# Substitutions in a minibinder against a Lactococcus lactis DUF6978 protein

The target was a DUF6978 family protein from Lactococcus lactis, or possibly one domain of it.

Target sequence: MPETVYFQQLLEMIKTFQETYIELPLIRNQKRCEVISKYDENEKFVLIINRKGNKNLKNLSFLINSRTHGKRMVRLDMNGAPHDNPDGELIPTPHIHIHDEKHLDGRIAIPLENVTDKELIDELYESMLFFLDYNSIEVDGINFVQGLEV

Starting binder, 63 residues: MKTIKYFDKHEGKDLYLQLKGDTFYIVKEDGNVLMEAKDEEQINEALSIFGVPLEVYEELKAL

The site spanned several strands and loops of the target. Its strands presented Gln30, Arg32, Ile48, Asn50, Leu63, Arg72 and Arg75, and its loops included Lys52, Arg67, Asp105 and Arg107. Nothing was measured in the laboratory: every structure and every effect was computed. Each mutant of the binder was compared with the parent, meaning the best design up to that point.

## The loops and the fourth strand

The mutant combining E11K and G31D was predicted to be very harmful. In the parent, the binder's loop residue Glu11 formed salt bridges with target Arg72 and Arg75, while Gly31, in another loop, shared a backbone hydrogen bond with target Asn54. The mutant could not be placed reliably. Lysine may have been repelled by the arginines, but the effects of the two substitutions could not be separated.

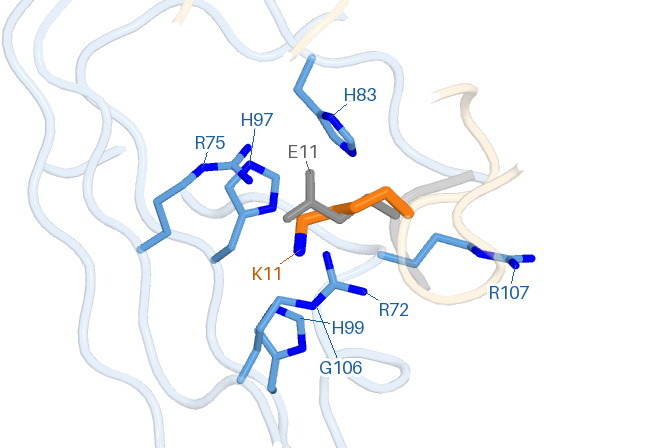
E11K near target Arg72, Arg75 and His97, with the old side chain in gray, the new one in orange and target residues in blue. Here and below, any dashes link polar atoms that lie close in one sampled model; the text follows the consensus of the predictions, so the two can differ.

E36I, in the binder's fourth strand, was predicted to be strongly harmful. Glu36 had hydrogen-bonded to target Gln30 through its backbone, and with isoleucine no dependable binding geometry emerged. Because isoleucine offers the same backbone groups, that contact alone did not explain the result.

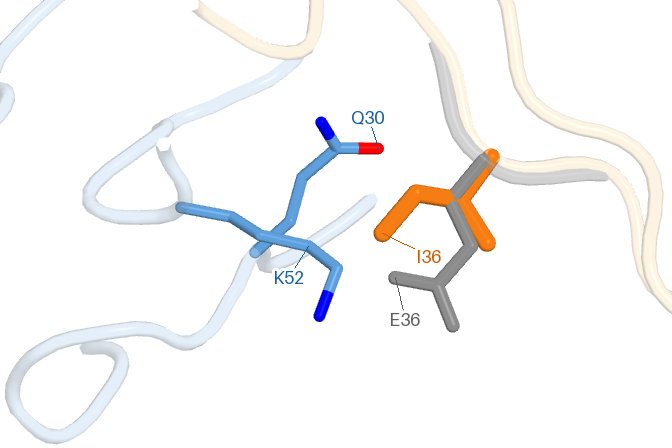
E36I overlaid on the parent's pose, with target Gln30 and Lys52.

## The first helix

Q42E was predicted to be harmful. The binder's Gln42 rested against target Arg32, and glutamate did the same without forming a salt bridge. The contacts gave no reason for the decline, although it showed that an acid beside an arginine was not automatically favored.

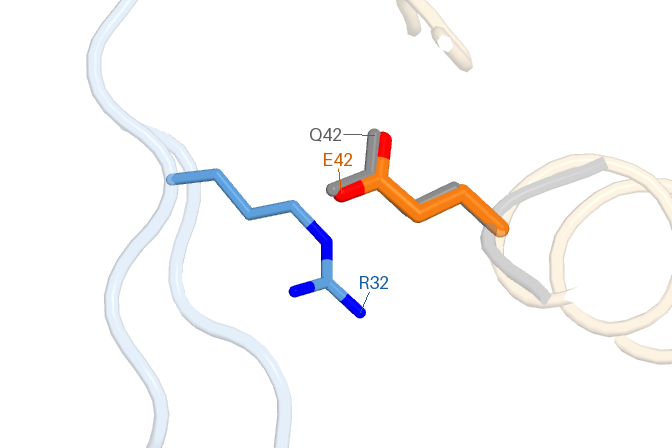
Q42E beside target Arg32.

For E45H, the predicted effect was very harmful. Glu45, on the same binder helix, had formed salt bridges with target Arg32 and Arg67 and also lain against Arg67. The histidine mutant had no well-defined position on the target, plausibly because a mostly neutral ring cannot replace a carboxylate between two positive charges.

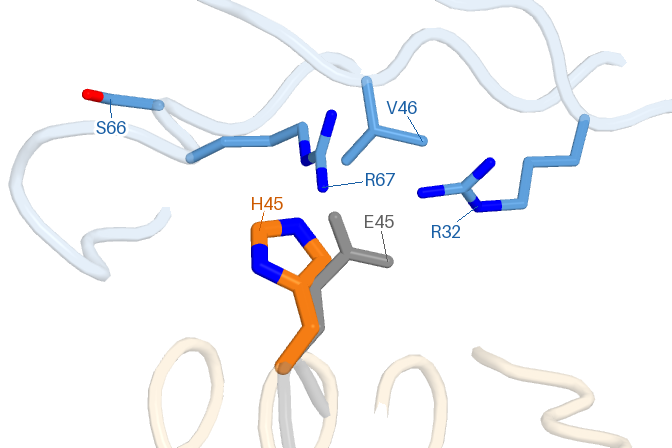
E45H overlaid on the parent's pose, with target Arg32, Val46 and Arg67.

E45Y was predicted to be harmful, though less so than histidine. Tyrosine packed against target Val46 and Arg67 but gave up the salt bridges of Glu45. Elsewhere, the binder's Glu41 paired with target Arg32 and its Ile49 reached target Lys71. These additions may have partly offset the missing charge.

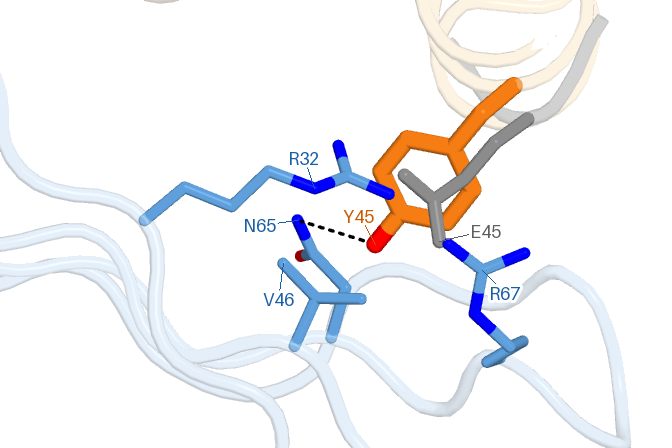
E45Y among target Arg32, Val46, Asn65 and Arg67.

## The first hairpin

D8G was predicted to be severely harmful. Asp8, in the binder's first strand, had formed a salt bridge with target Arg72, and the glycine mutant could not be positioned with any certainty. Glycine removes the charge and makes the backbone more flexible, and either change could have contributed.

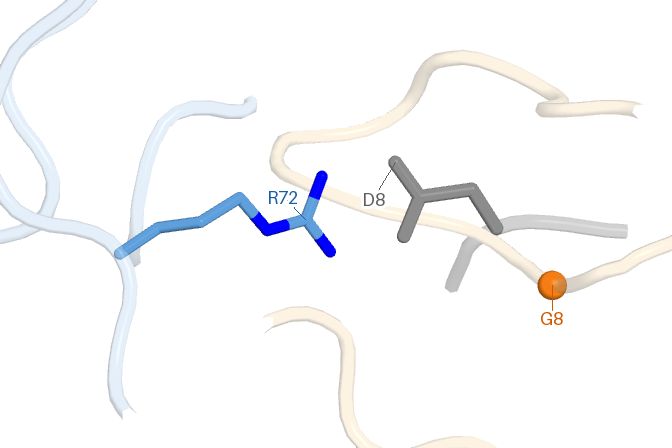
D8G overlaid on the parent's pose, with target Arg72.

Together, D8P and G12N were predicted to be harmful. Pro8 kept no consistent contact in place of the salt bridge to target Arg72. Whereas Gly12, in the binder's second strand, had only grazed target Arg107, Asn12 hydrogen-bonded to the backbones of target Asp84 and Arg107 and leaned on Asp84. The binder's Lys13 also gained a bond to the backbone of target Pro82, and its Glu36 reached target Arg32 and Lys52. The added contacts apparently did not cover the combined cost of the substitutions.

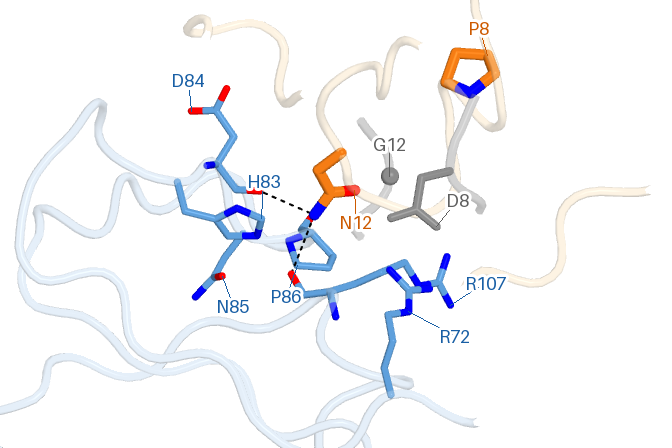
D8P and G12N, with target Arg72, Asp84 and Arg107.

The prediction for E11Q was strongly harmful. Glutamine has nearly the shape of glutamate but cannot make its salt bridges to target Arg72 and Arg75, and the modelled complex became unreliable. This single substitution suggested that the negative charge at binder position 11 mattered in itself.

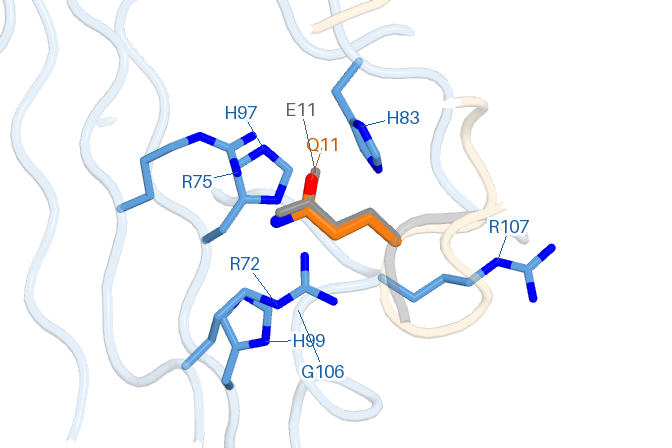
E11Q near target Arg72, Arg75, His97 and His99.

## The loop before the fourth strand

V33S was predicted to be helpful. The backbone of the binder's Val33 had hydrogen-bonded to target Gln30, Asn50 and Lys52, and the residue packed against Lys52. Serine kept the contacts with Asn50 and Lys52 and bonded to Gln30 through its side chain, a plausible fit for this polar patch. The binder's Glu36 gained a salt bridge with target Lys52, and its His10 a bond to the backbone of target Asp105. This mutant became the parent.

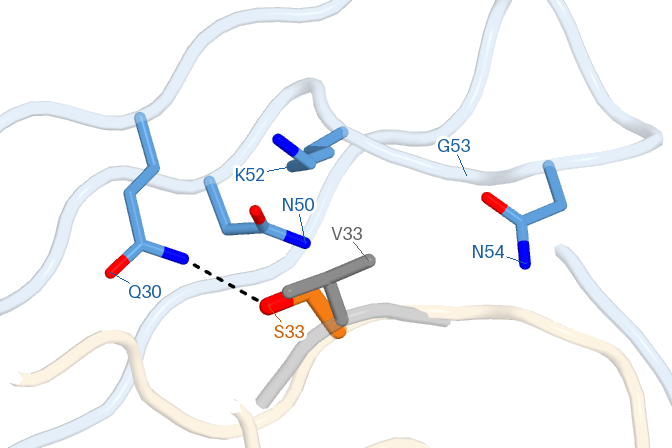
V33S with target Gln30, Asn50, Lys52 and Asn54.

## The hairpin turn and its distant neighbors

G12N, now without a change at position 8, was predicted to be harmful. Asparagine lay against target Arg107, which glycine had hardly reached, but the salt bridge between binder Glu36 and target Lys52 disappeared. A side chain at this position may have strained the turn or shifted the binder.

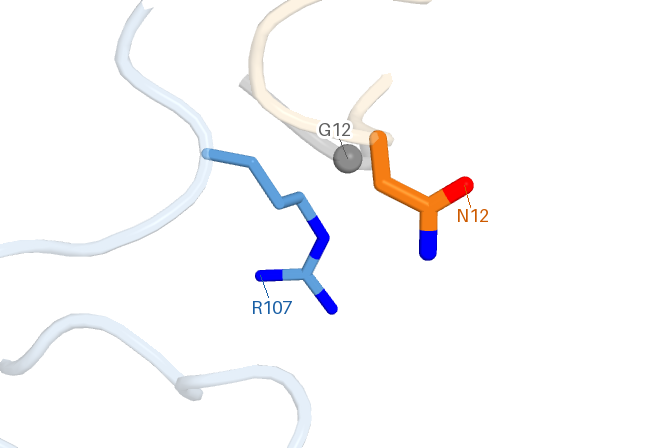
G12N beside target Arg107.

Shortening the binder's loop acid with E11D was predicted to be harmful. In this parent Glu11 paired with target Arg75, and aspartate preserved that bridge. However, the binder lost the bond from Ser33 to target Gln30, the packing of Leu34 on target Leu63 and the bridge from Glu36 to target Lys52. The shorter acid may have reached Arg75 only by pulling other parts out of place.

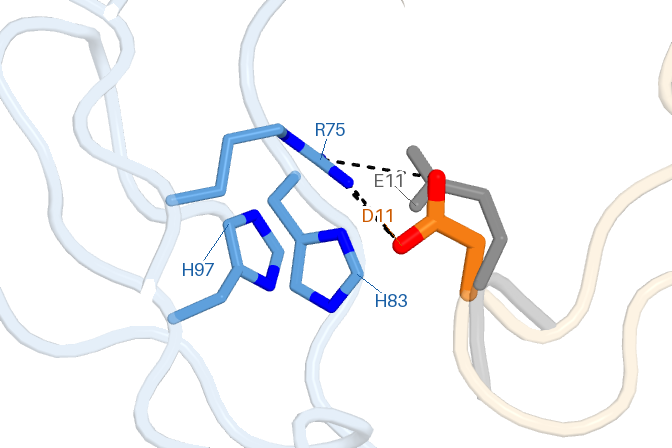
E11D with target Arg75, His83 and His97.

E11I with E45I was predicted to be highly harmful. The parent's Glu11 had paired with target Arg75, and its Glu45 with target Arg32 and Arg67. With hydrocarbon side chains in both places, no trustworthy complex was obtained. This agreed with the earlier losses of either acid, though the share of each was unknown.

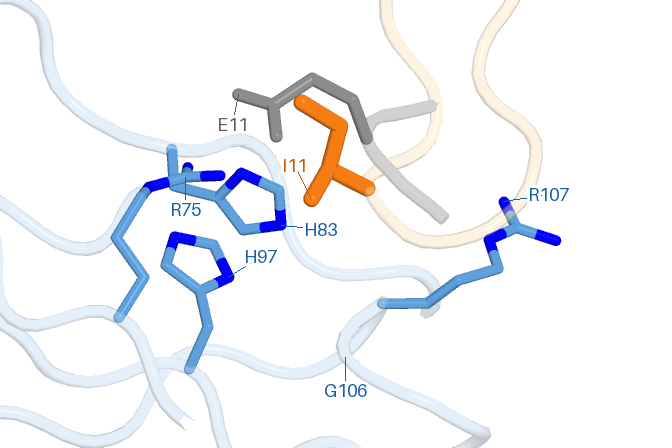
E11I near target Arg75, His83, His97 and Arg107.

G12S was predicted to be harmful. Serine turned glycine's marginal contact with target Arg107 into packing and a hydrogen bond, but binder Ser33 lost its bond to target Gln30 and binder Leu34 left target Leu63. As with asparagine, a local gain came with distant losses, suggesting that the turn was best served by glycine.

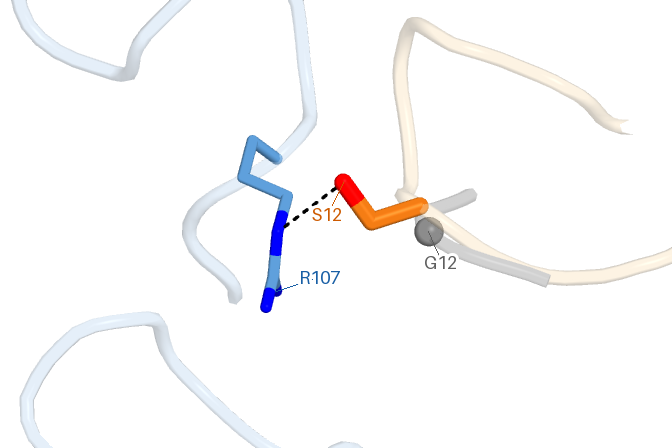
G12S beside target Arg107.

The pairing of E36S and F50Y was predicted to be very harmful. In the parent, Glu36 contacted target Gln30 and bridged to Lys52, while Phe50, on the binder's first helix, lay against target Arg72. The mutant settled in a different orientation, with Ser36 bonded to target Gly70 and Arg72, and Tyr50 against target Arg32 and Ile48. Neither substitution could be singled out as the cause.

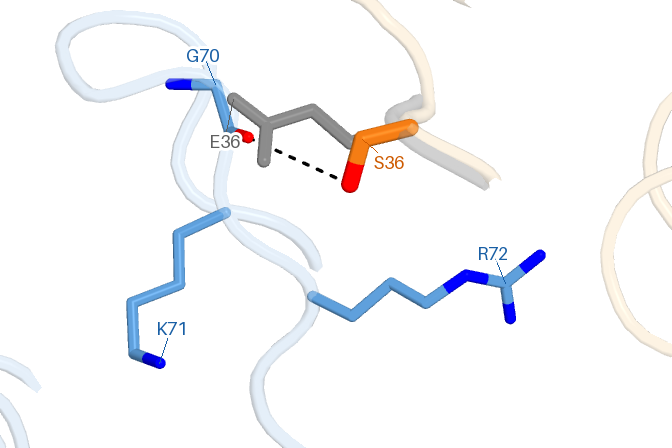
E36S with the parent overlaid on the mutant's pose, showing target Gly70, Lys71 and Arg72.

Combining E11P with Q42A was predicted to be strongly harmful. The substitutions removed the acid that paired with target Arg75 and trimmed the helix side chain that rested on target Arg32, and the binder's placement became uncertain. The lost charge was a likely contributor, given E11Q, but proline's rigid backbone or the smaller alanine could also have mattered.

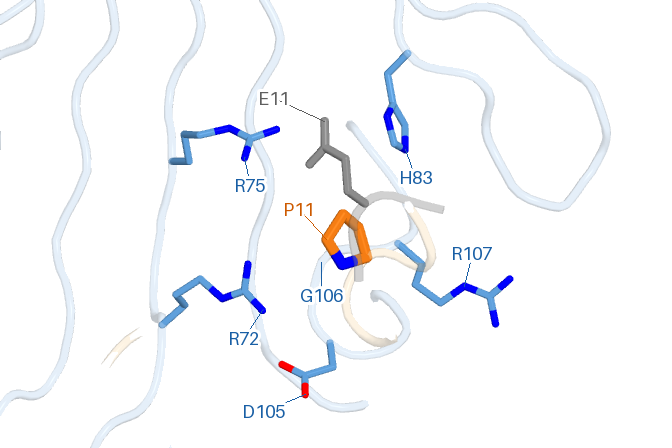
E11P near target Arg72, Arg75, His83 and Arg107.

## The surface around target Arg72 and Arg75

H10Q with K28Q, both in binder loops, was predicted to be helpful. His10 had packed against target Arg72 and Asp105 and bonded to the Asp105 backbone. Gln10 hydrogen-bonded to target Arg72 and His99, while retaining the packing on Arg72 and a backbone bond with target Arg107. Lys28 had formed a salt bridge with target Asp77 but sat close to the like charge of Arg75, which neutral Gln28 only brushed.

Elsewhere, binder Glu11 regained its bridge to target Arg72 and packed against His97, although binder Lys13 drew near Arg75 and binder Asn32 stopped packing on target Asn59. New hydrogen bonds, relief of repulsion or both could have produced the gain. Both substitutions were carried forward.

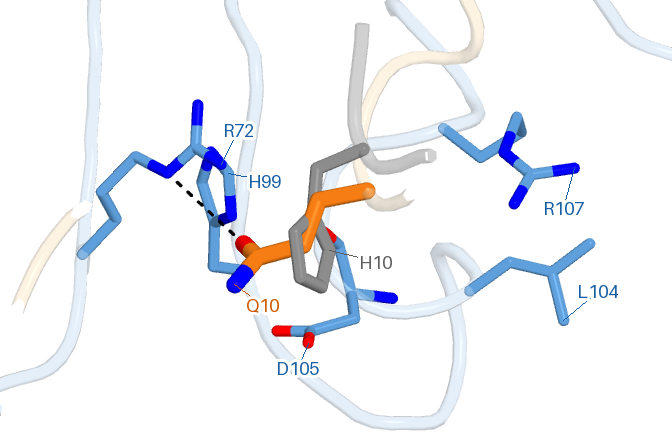
H10Q with target Arg72, His99, Asp105 and Arg107.

## The central loops and the first strand

The reversion S33V was predicted to be helpful. Valine exchanged serine's side-chain bond to target Gln30 for a backbone bond and kept the contacts with Asn50 and Lys52. Binder Glu11 gained a hydrogen bond to target His99, and binder Asn32 again packed on target Asn59. Since the opposite substitution had helped earlier, the preference at position 33 may have depended on the glutamines now at 10 and 28. This mutant became the parent.

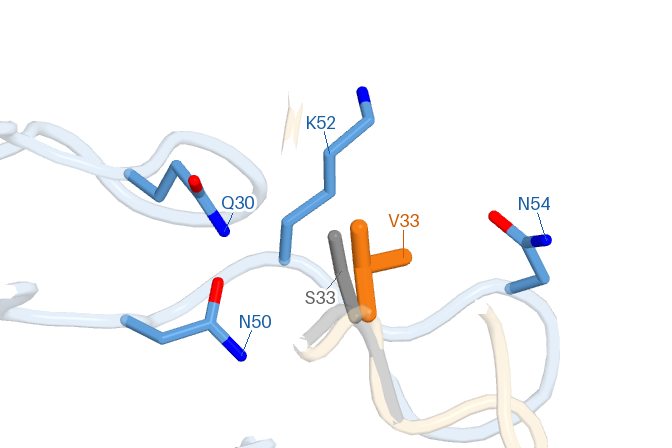
S33V with target Gln30, Asn50, Lys52 and Asn54.

D30S together with V33I was predicted to be harmful. The binder's Asp30 had packed against target Ala81 and bonded to its backbone, whereas serine only skimmed Ala81 and Lys55. Ile33 retained most of valine's contacts but lost the backbone bond with target Lys52. Binder Asn32 also lost contacts with target Asn59 and Asp77, and Glu11 its bond to target His99. Either substitution could have loosened the loop.

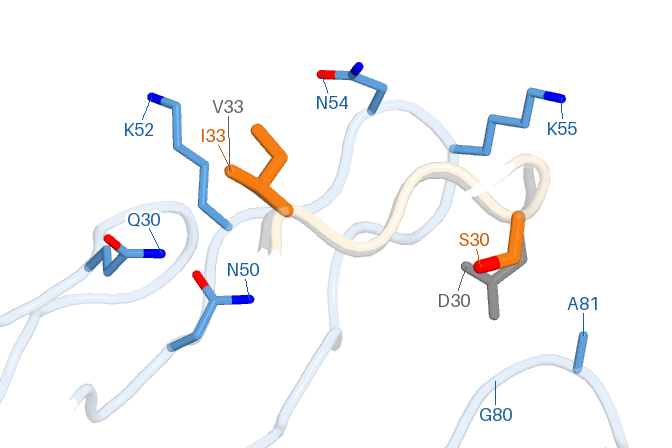
D30S and V33I, with target Gln30, Asn50, Lys52, Lys55 and Ala81.

For D8V, the prediction was severely harmful. Valine scarcely reached target Arg72, with which Asp8 had formed a salt bridge. Nearby, binder Gln10 gained a bond to target Asp105 but lost its packing on Arg72 and its bond to His99, and Glu11 no longer packed on target His97. The aspartate therefore appeared to help position the adjoining loop.

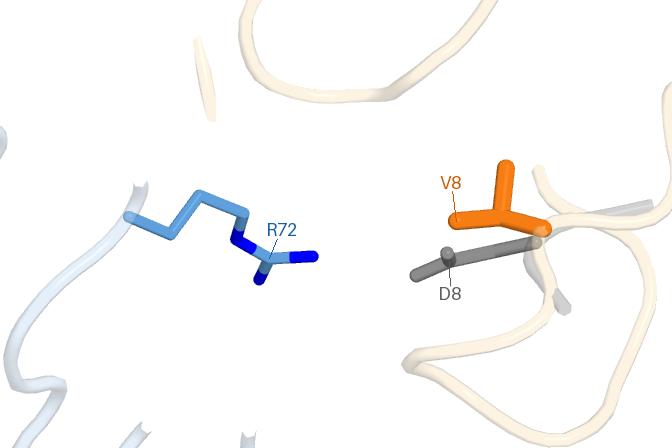
D8V beside target Arg72.

## What the predictions favored

The best design was the parent produced by S33V, which differed from the start only by H10Q and K28Q. Its modelled interface was confident and far better than that of the starting binder.

Final sequence: MKTIKYFDKQEGKDLYLQLKGDTFYIVQEDGNVLMEAKDEEQINEALSIFGVPLEVYEELKAL

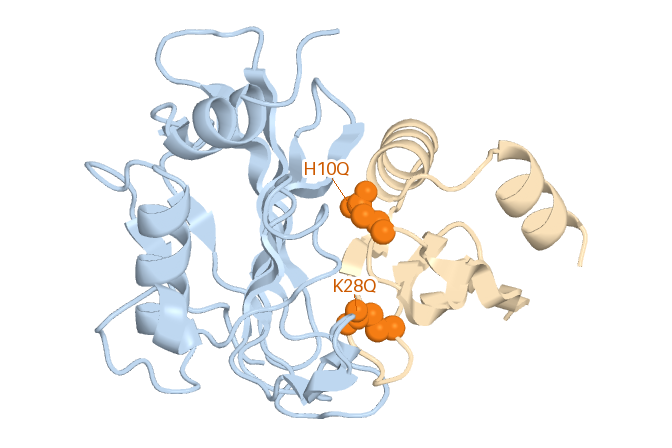
The final complex, with the target in pale blue, the binder in pale orange and side chains that differ from the start as orange spheres.

Above all, the predictions favored specific acids facing the target's arginines: binder Asp8 at Arg72, Glu11 at Arg72 and Arg75, and Glu45 at Arg32 and Arg67. Every mutant that replaced one of these fared worse, even with aspartate at position 11. An additional acid at position 42 was also disfavored.

Around these anchors, the predictions favored Gln10 and Gln28, tested only as a pair, along with glycine at 12 and glutamate at 36. The binder's loop from 29 to 33 supplied hydrogen bonds, notably through Asn32 and the backbone of residue 33, where valine was preferred to serine once the glutamines were present. Binder Leu34, Met35, Ile49 and Phe50 provided nonpolar packing against target Leu63, Ile48 and Arg72, although none was varied alone. The changes to avoid, according to the predictions, were removing or shortening the anchoring acids, adding a side chain at position 12, and gaining a local contact at the expense of others across the interface.